Tuning a minibinder against a Stage 0 sporulation protein A homolog

The target was a Stage 0 sporulation protein A homolog from Bacillota, possibly a single domain of it: MEVIYSILFVDDEINVLNSLKRGVREESYKTFFALSGKEALEILEREEINVIITDAGMPEMNGLTLLNIVKKKYPHIVRMMLSGDSGMPQIGDSIKIGDVFKVINKPWKLEDELKVSIKEAIKYYKQQIK

The starting binder was a 92-residue minibinder: QIVFKADVEKFLGSSEDDIIAVLAYYQKFLRRNLGEMPYISDEDEMLEALEKVIIERIEKLKKSGKEEDKEELKRNEILLGILRRVKELRKQ

In silico complex, binder last:
Amino acid sequence: MEVIYSILFVDDEINVLNSLKRGVREESYKTFFALSGKEALEILEREEINVIITDAGMPEMNGLTLLNIVKKKYPHIVRMMLSGDSGMPQIGDSIKIGDVFKVINKPWKLEDELKVSIKEAIKYYKQQIK
Amino acid sequence: QIVFKADVEKFLGSSEDDIIAVLAYYQKFLRRNLGEMPYISDEDEMLEALEKVIIERIEKLKKSGKEEDKEELKRNEILLGILRRVKELRKQ
């Protein structure tokens, strides 16, 4: 029994998304990429996404605004945020306020930080749907 | 003070994918927070422009001589080194 999980990455910087696309190419999960919060919401309407990982600072719709919408409309999706501000060294901190599974500080090591966190998020997703 | 507060030393010897990612984030930081770069969608063009900006920042930081700029100088020197490594790897 092999379930394929789907991960949505959101960042307005194409060079970041292209680097992520290359880095996760051989992973067992399916990946989707959005350049904006609006595009992310369009993908969510037509694809079953299990984990969303969004940049915090995006124009028009920032990451927190996006994740609040996702929480309301898709409560089982595991929500993660990427922060570029090293002044926020926390999981479960005041920014979380129960709305974000994990905050990962940029820049990260793909194998040691991002991929590990994705596996944790998938595990959490499975726990929620039982 | 707005600084790119990242442990860039952990990327010494990292894969090309990790190095490209940190460089893309630094480019985004420079663009969004300091206005020192335009948006460049082509990856090779972005790397070339970023290299020039980093070199200019290193020169400015060296002339400053301020104690508070020593860590930023070190970060930019590391970032320049890994950027040049990526460019070398791509030349086959």

The site on the target included an acidic patch (D11, D12, E13 and D55), a helix carrying N15, V16, S19 and R22, and a loop running from K106 through P107 and W108 to K109. The binder laid its first helix across this surface, with help from the flanking loops and its second helix. All structures and binding outcomes described here came from computed models of the complex, with nothing measured experimentally. Each design was made from the current lead, initially the starting binder.

The first design changed E to D at position 43, in the binder's second helix, and underperformed badly in silico. E43 had formed a salt bridge with target R22. Aspartate keeps the charge but is a methylene shorter, so it may have fallen short of the arginine. That remains a guess, because the mutant could not be placed reliably on the target.

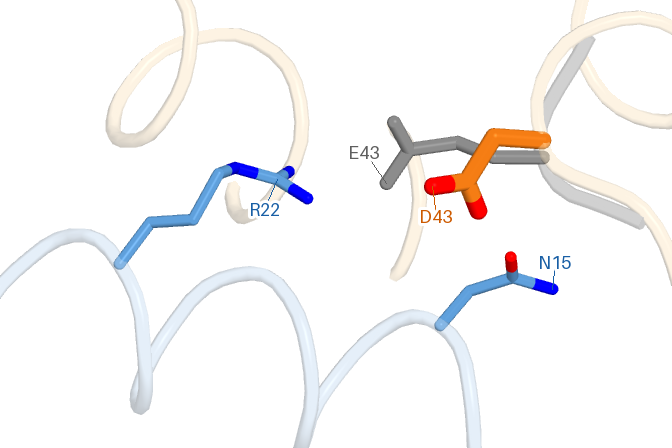
E to D at position 43, overlaid on the earlier pose, with the old side chain gray, the new one orange and target N15 and R22 blue. Each close-up shows one of several predicted models, with close polar atoms joined by dashes; a bond that most other predictions lack is treated as absent in the text.

Pairing K to N at position 28 with I to L at position 40 was predicted to diminish binding. From the first helix, K28 had formed salt bridges with target D11, D12 and D55, whereas the short, neutral asparagine only grazed E13. Loop position 40 kept its backbone hydrogen bond to target N15. The lost charge pairing seems the likelier cause, though the mutations were not separated.

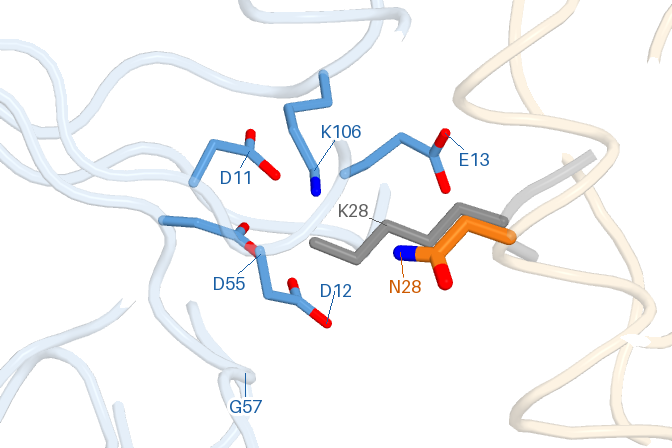
K to N at position 28, with target D11, D12, E13, D55 and K106.

K to Y at position 5, together with Y to W at position 25, left predicted binding about the same. In the binder's opening loop, position 5 exchanged contact with target S86 for packing against G87. In the first helix, tryptophan gave up the tyrosine's contacts with target V16 and W108, but stayed against K106, reached G84 and P107, and hydrogen-bonded to D85. The trades may have balanced out, and neither mutation was kept.

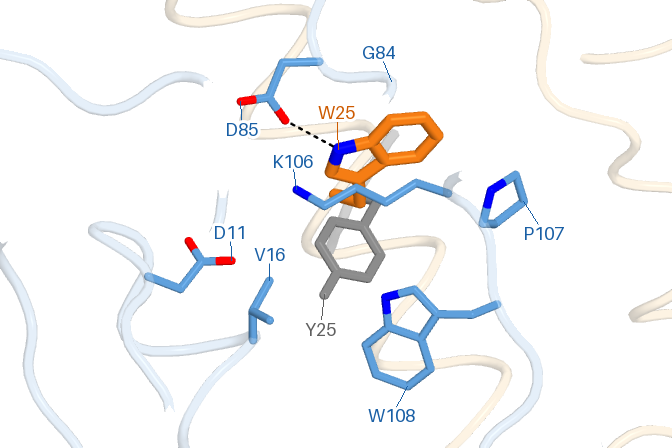
Y to W at position 25, among target V16, G84, D85, K106, P107 and W108.

A design with D to A at position 17 and R to M at position 31 underperformed the current lead in silico. Both mutations removed charges from the first helix. Alanine retained the backbone hydrogen bond to target S19 but lost the salt bridge to R22, while methionine lost the bridge to target E13 and found no lasting partner. Either loss could have contributed.

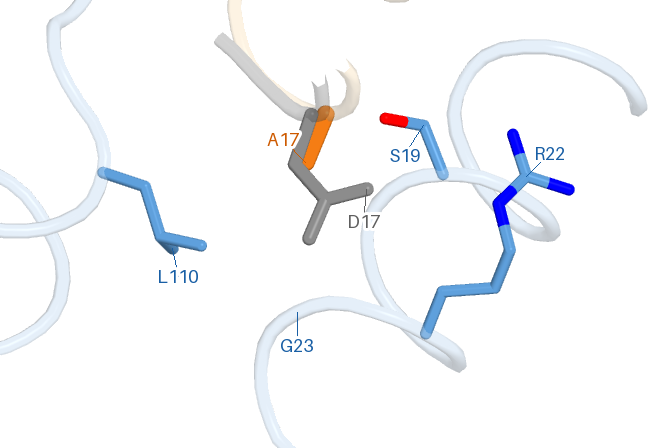
D to A at position 17, near target S19, R22, G23 and L110.

On its own, R to K at position 31 made no appreciable difference to predicted binding and was not adopted. Lysine also lost the salt bridge to target E13, so that pairing looked dispensable, at least while a positive charge remained near the acidic patch.

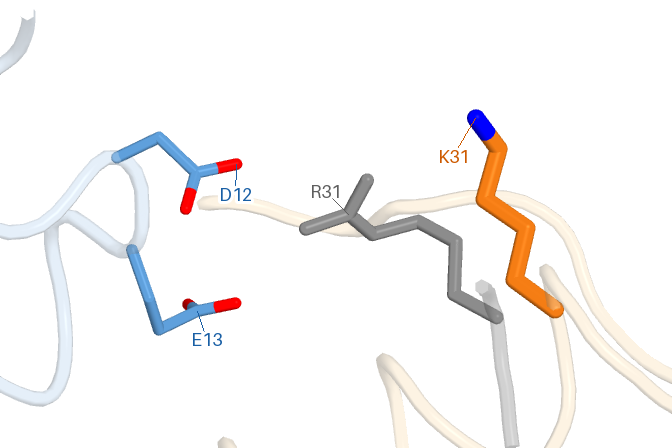
R to K at position 31, beside target D12 and E13.

With F to W at position 11, the design ran level with the current lead in silico, and the lead stood. Both aromatic side chains reached from the opening loop to target P107, W108 and K109, so the larger ring found no new partner. Nearby, binder S14 gained a hydrogen bond to target K109, while binder K10 lost one to the backbone of target P107.

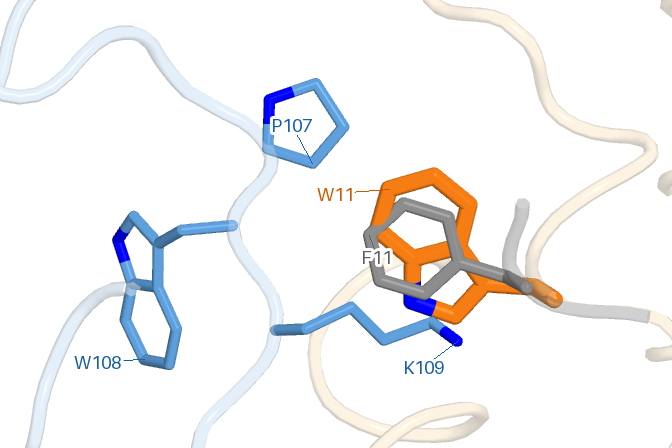
F to W at position 11, against target P107, W108 and K109.

Next came D to Q at position 17 with K to H at position 28, a combination predicted to diminish binding. Glutamine kept the backbone hydrogen bond to target S19 but could not form a salt bridge with R22. Histidine, shorter than lysine and usually uncharged, only brushed target D12 and E13. This again suggested that charge pairing mattered, without showing which position mattered more.

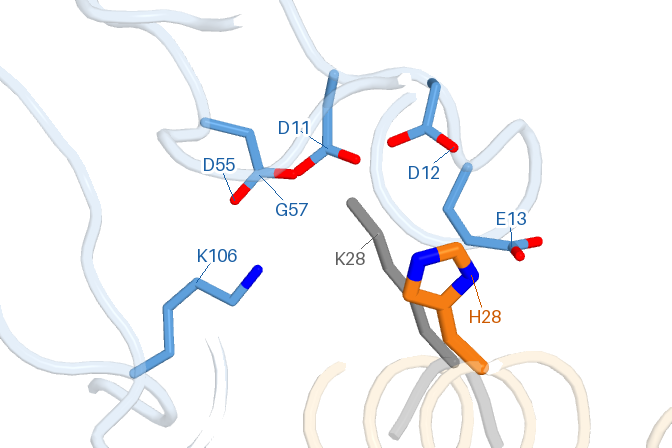
K to H at position 28, with target D11, D12, E13, D55 and K106.

Changing Y to S at position 25 gave a design that underperformed in silico. Tyrosine had rested against target V16, K106 and W108, while serine made only glancing contact with V16, D85 and K106. The small side chain probably left this part of the interface underfilled.

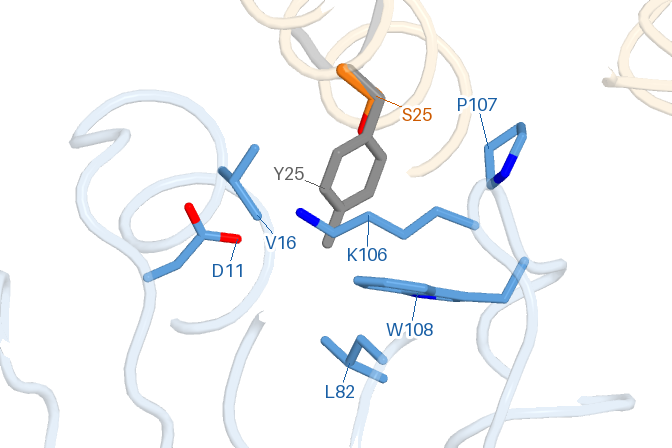
Y to S at position 25, near target V16, K106, P107 and W108.

Y to T at position 25 was predicted to leave binding roughly unchanged, and the current lead kept its tyrosine. Threonine also lost the packing against target V16 and W108, but it still lay against K106. Its extra methyl group may explain the difference from serine, suggesting that contact with target K106 mattered more than an aromatic ring.

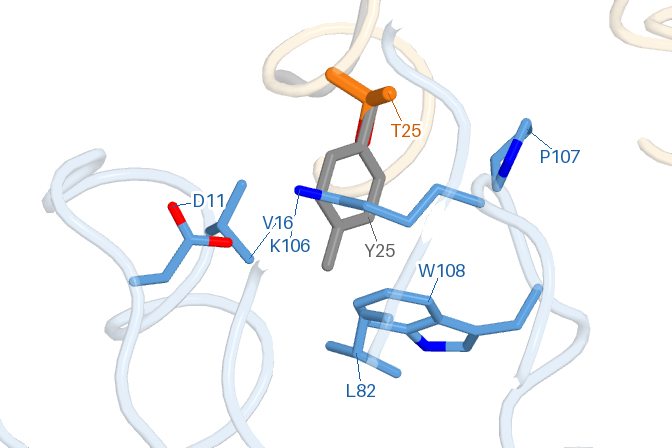
Y to T at position 25, near target V16, K106, P107 and W108.

Combining Y to E at position 25 with R to I at position 32 about matched the current lead in silico and did not replace it. Glutamate packed against target K106 and formed a salt bridge with it, though it also sat near the like charge of D11. In the first helix, isoleucine lost the arginine's bridge to target D12 and its contact with P59, only skimming S86. Both mutations may have been harmless, or a gain may have masked a loss.

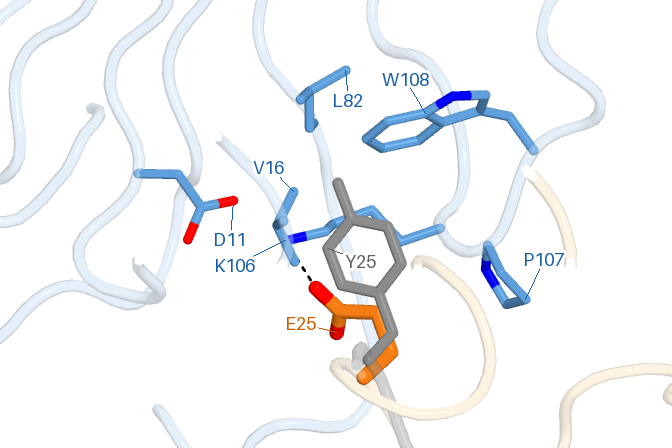
Y to E at position 25, with target D11, V16, K106 and W108.

R to P at position 32 was predicted to diminish binding sharply. No dependable model of the complex emerged. Since the design carrying isoleucine had tolerated losing the same arginine, the likelier problem was the backbone: proline lacks the amide hydrogen used in helical hydrogen bonding and may have distorted the first helix.

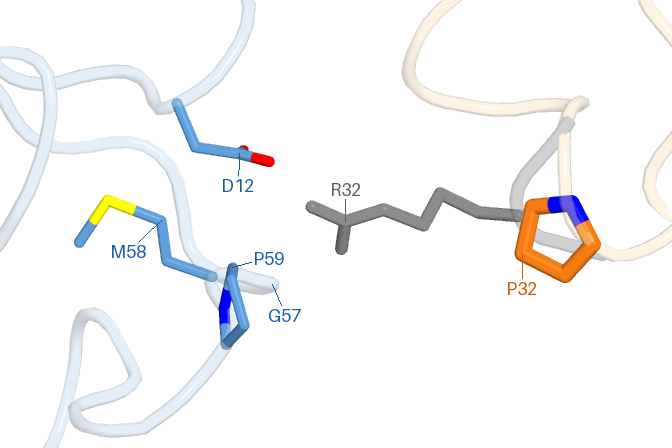
R to P at position 32, overlaid on the earlier pose beside target D12, G57, M58 and P59.

The design carrying A to G at position 21 and V to K at position 22 underperformed by a wide margin in silico, and its placement on the target was uncertain. In the current lead, A21 lightly touched target S19 and V22 sat against target P107. Glycine could have loosened the first helix, and a long, charged lysine may have suited the proline ring poorly. Their effects could not be separated.

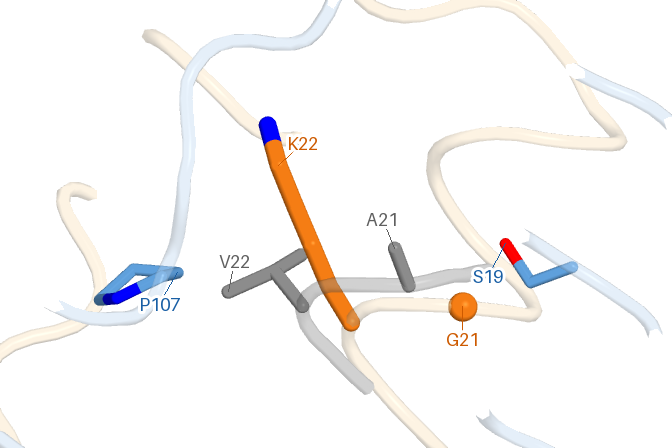
A to G at position 21 and V to K at position 22, with target S19 and P107.

V to T at position 22 was predicted to boost binding, and this design became the current lead. Threonine has valine's branched shape with a hydroxyl replacing a methyl, and it stayed against target P107. Elsewhere, binder D18 gained packing against target K109, and binder Y25 and Q27 gained hydrogen bonds to target D11 and E13, respectively, while contacts with target S19 and V16 were lost. A small resettling of the helix may explain the benefit, which the contact at position 22 alone did not.

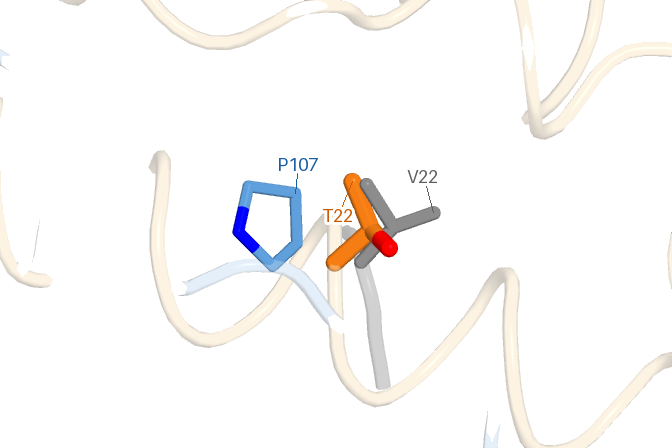
V to T at position 22, against target P107.

On that background, Q to H at position 27 plus I to L at position 82 outperformed the current lead in silico, and both were carried forward. In the first helix, histidine preserved glutamine's hydrogen bond to target E13. Position 82, in the third helix, had no persistent target contact before or after. Target D12 traded its salt bridge with binder R32 for one with R31 and gained a backbone hydrogen bond from binder Y39, while binder E43 settled against target N15. These rearrangements may have helped, but neither mutation can be credited alone.

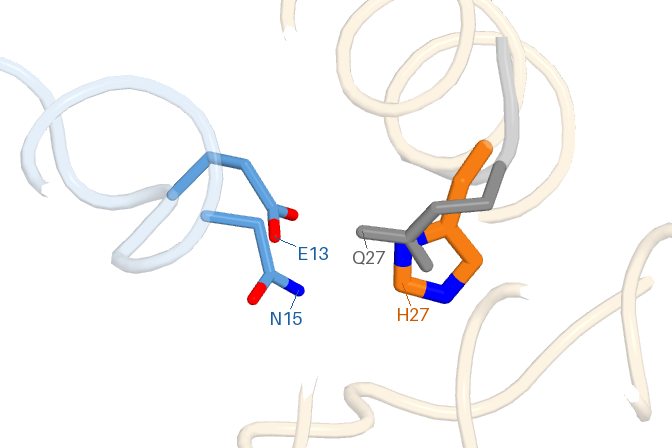
Q to H at position 27, beside target E13 and N15.

In the opening loop, F to V at position 4 and A to N at position 6 were together predicted to diminish binding. F4 had brushed target D85 and P107, and A6 had packed against that proline. Neither replacement held a contact, and binder Y25 also lost its packing there. Reduced nonpolar cover over target P107 is a plausible explanation.

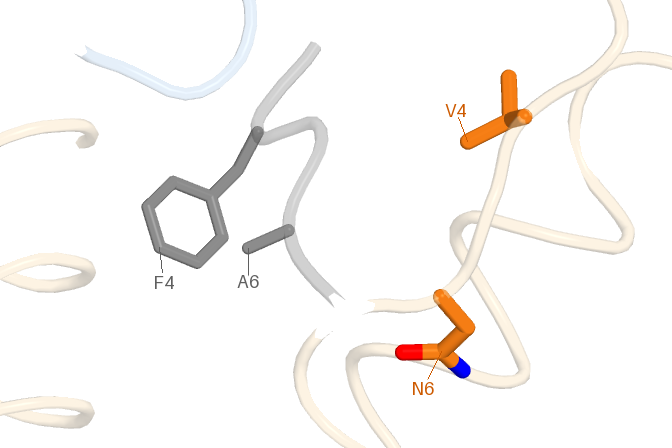
F to V at position 4 and A to N at position 6, with the old binder overlaid on the new pose and no target residue close enough to draw.

With F to V at position 11, the design outperformed in silico and took over as the current lead. Valine kept only target P107 from phenylalanine's contacts with P107, W108 and K109. However, binder K10, D18 and A21 gained packing against target P107, L110 and W108, respectively, even as binder A6 left P107 and K10 left K109. Given that tryptophan had brought no benefit in the starting binder, a smaller side chain may have let its neighbors fit more closely.

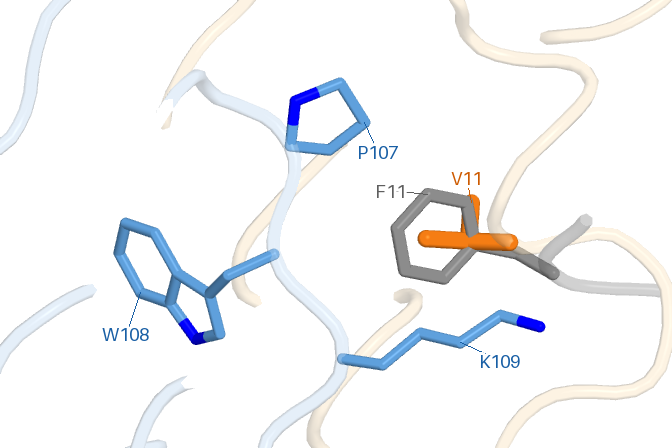
F to V at position 11, with target P107, W108 and K109.

Predicted binding held steady after R to K at position 32, which was not kept. By now the arginine packed against target P59 without bridging to D12, and lysine only skimmed target G57, M58 and P59. That packing apparently contributed little, consistent with the earlier design carrying isoleucine.

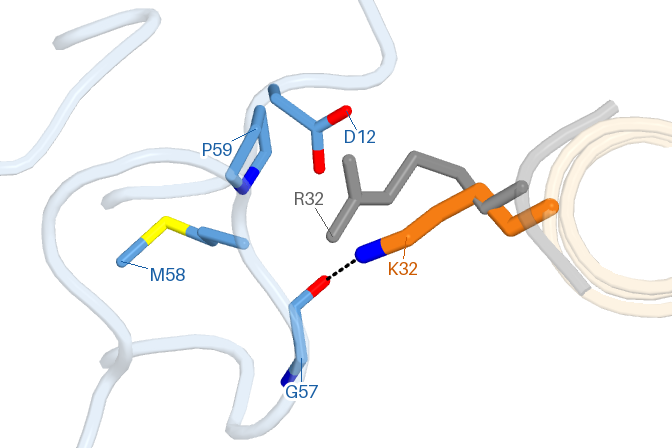
R to K at position 32, near target D12, G57, M58 and P59.

N to H at position 33 was essentially neutral in silico, leaving the current lead in place. Neither side chain engaged the target consistently from this spot in the first helix. Binder A21 lost its packing against target W108, with no evident cost.

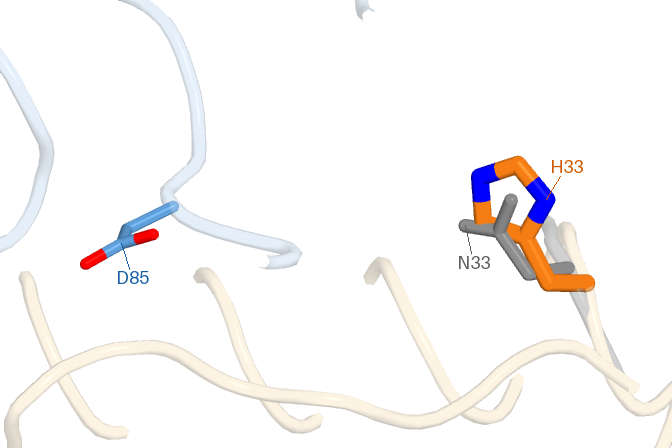
N to H at position 33, with target D85.

A to N at position 24 was predicted to diminish binding greatly. From the first helix, alanine had nestled against target E13, N15 and V16, and asparagine retained N15 and V16. Binder Y39 lost its hydrogen bond to target D12 and its packing against I14, and binder A21 left target W108, although binder Y25 and R32 gained contacts. The larger, polar side chain probably crowded a tight spot and shifted the surrounding interface.

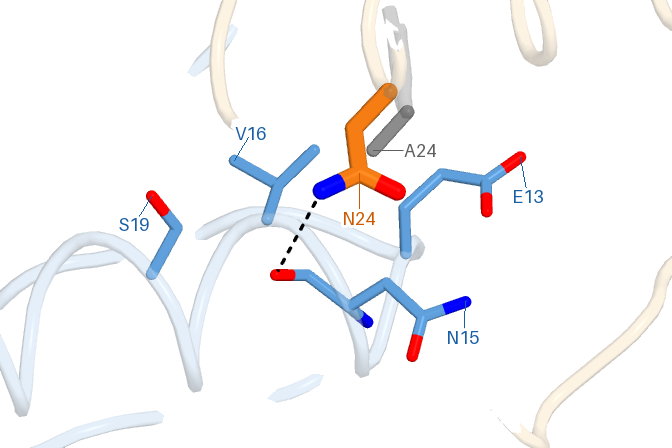
A to N at position 24, against target E13, N15, V16 and S19.

The best design overall combined F to V at position 11, V to T at position 22, Q to H at position 27 and I to L at position 82. It far outperformed the starting binder in silico, with a confidently predicted interface.

Its sequence was: QIVFKADVEKVLGSSEDDIIATLAYYHKFLRRNLGEMPYISDEDEMLEALEKVIIERIEKLKKSGKEEDKEELKRNEILLGLLRRVKELRKQ

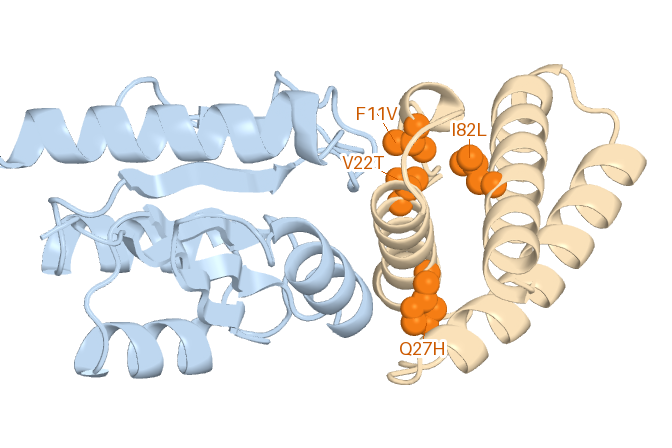
The final complex, with the target pale blue, the binder pale orange and the mutated side chains as orange spheres.

For this target, the predictions favor an intact first helix that presents complementary charges. Binder position 28 appears to need a long, positive side chain for target D11, D12 and D55, supported by a hydrogen-bonding residue at 27 and a more replaceable arginine at 31. Target R22 favors acidic partners, with aspartate at binder position 17 and the longer glutamate at 43. The evidence for positions 17, 27 and 28 came only from paired mutations. Binder Y39, I40 and M46 also line the target stretch from D12 to N15, though none was tested alone.

Around target V16 and the K106 to K109 loop, the predictions favor compact side chains: valine at binder position 11, threonine at 22, and alanine at 24 and perhaps 21. Position 25 accepts varied chemistry provided it packs against target K106. The models argue against proline in the first helix, glycine at 21 combined with lysine at 22, asparagine at 24, serine at 25, valine at 4 combined with asparagine at 6, and shortening the acid at 43.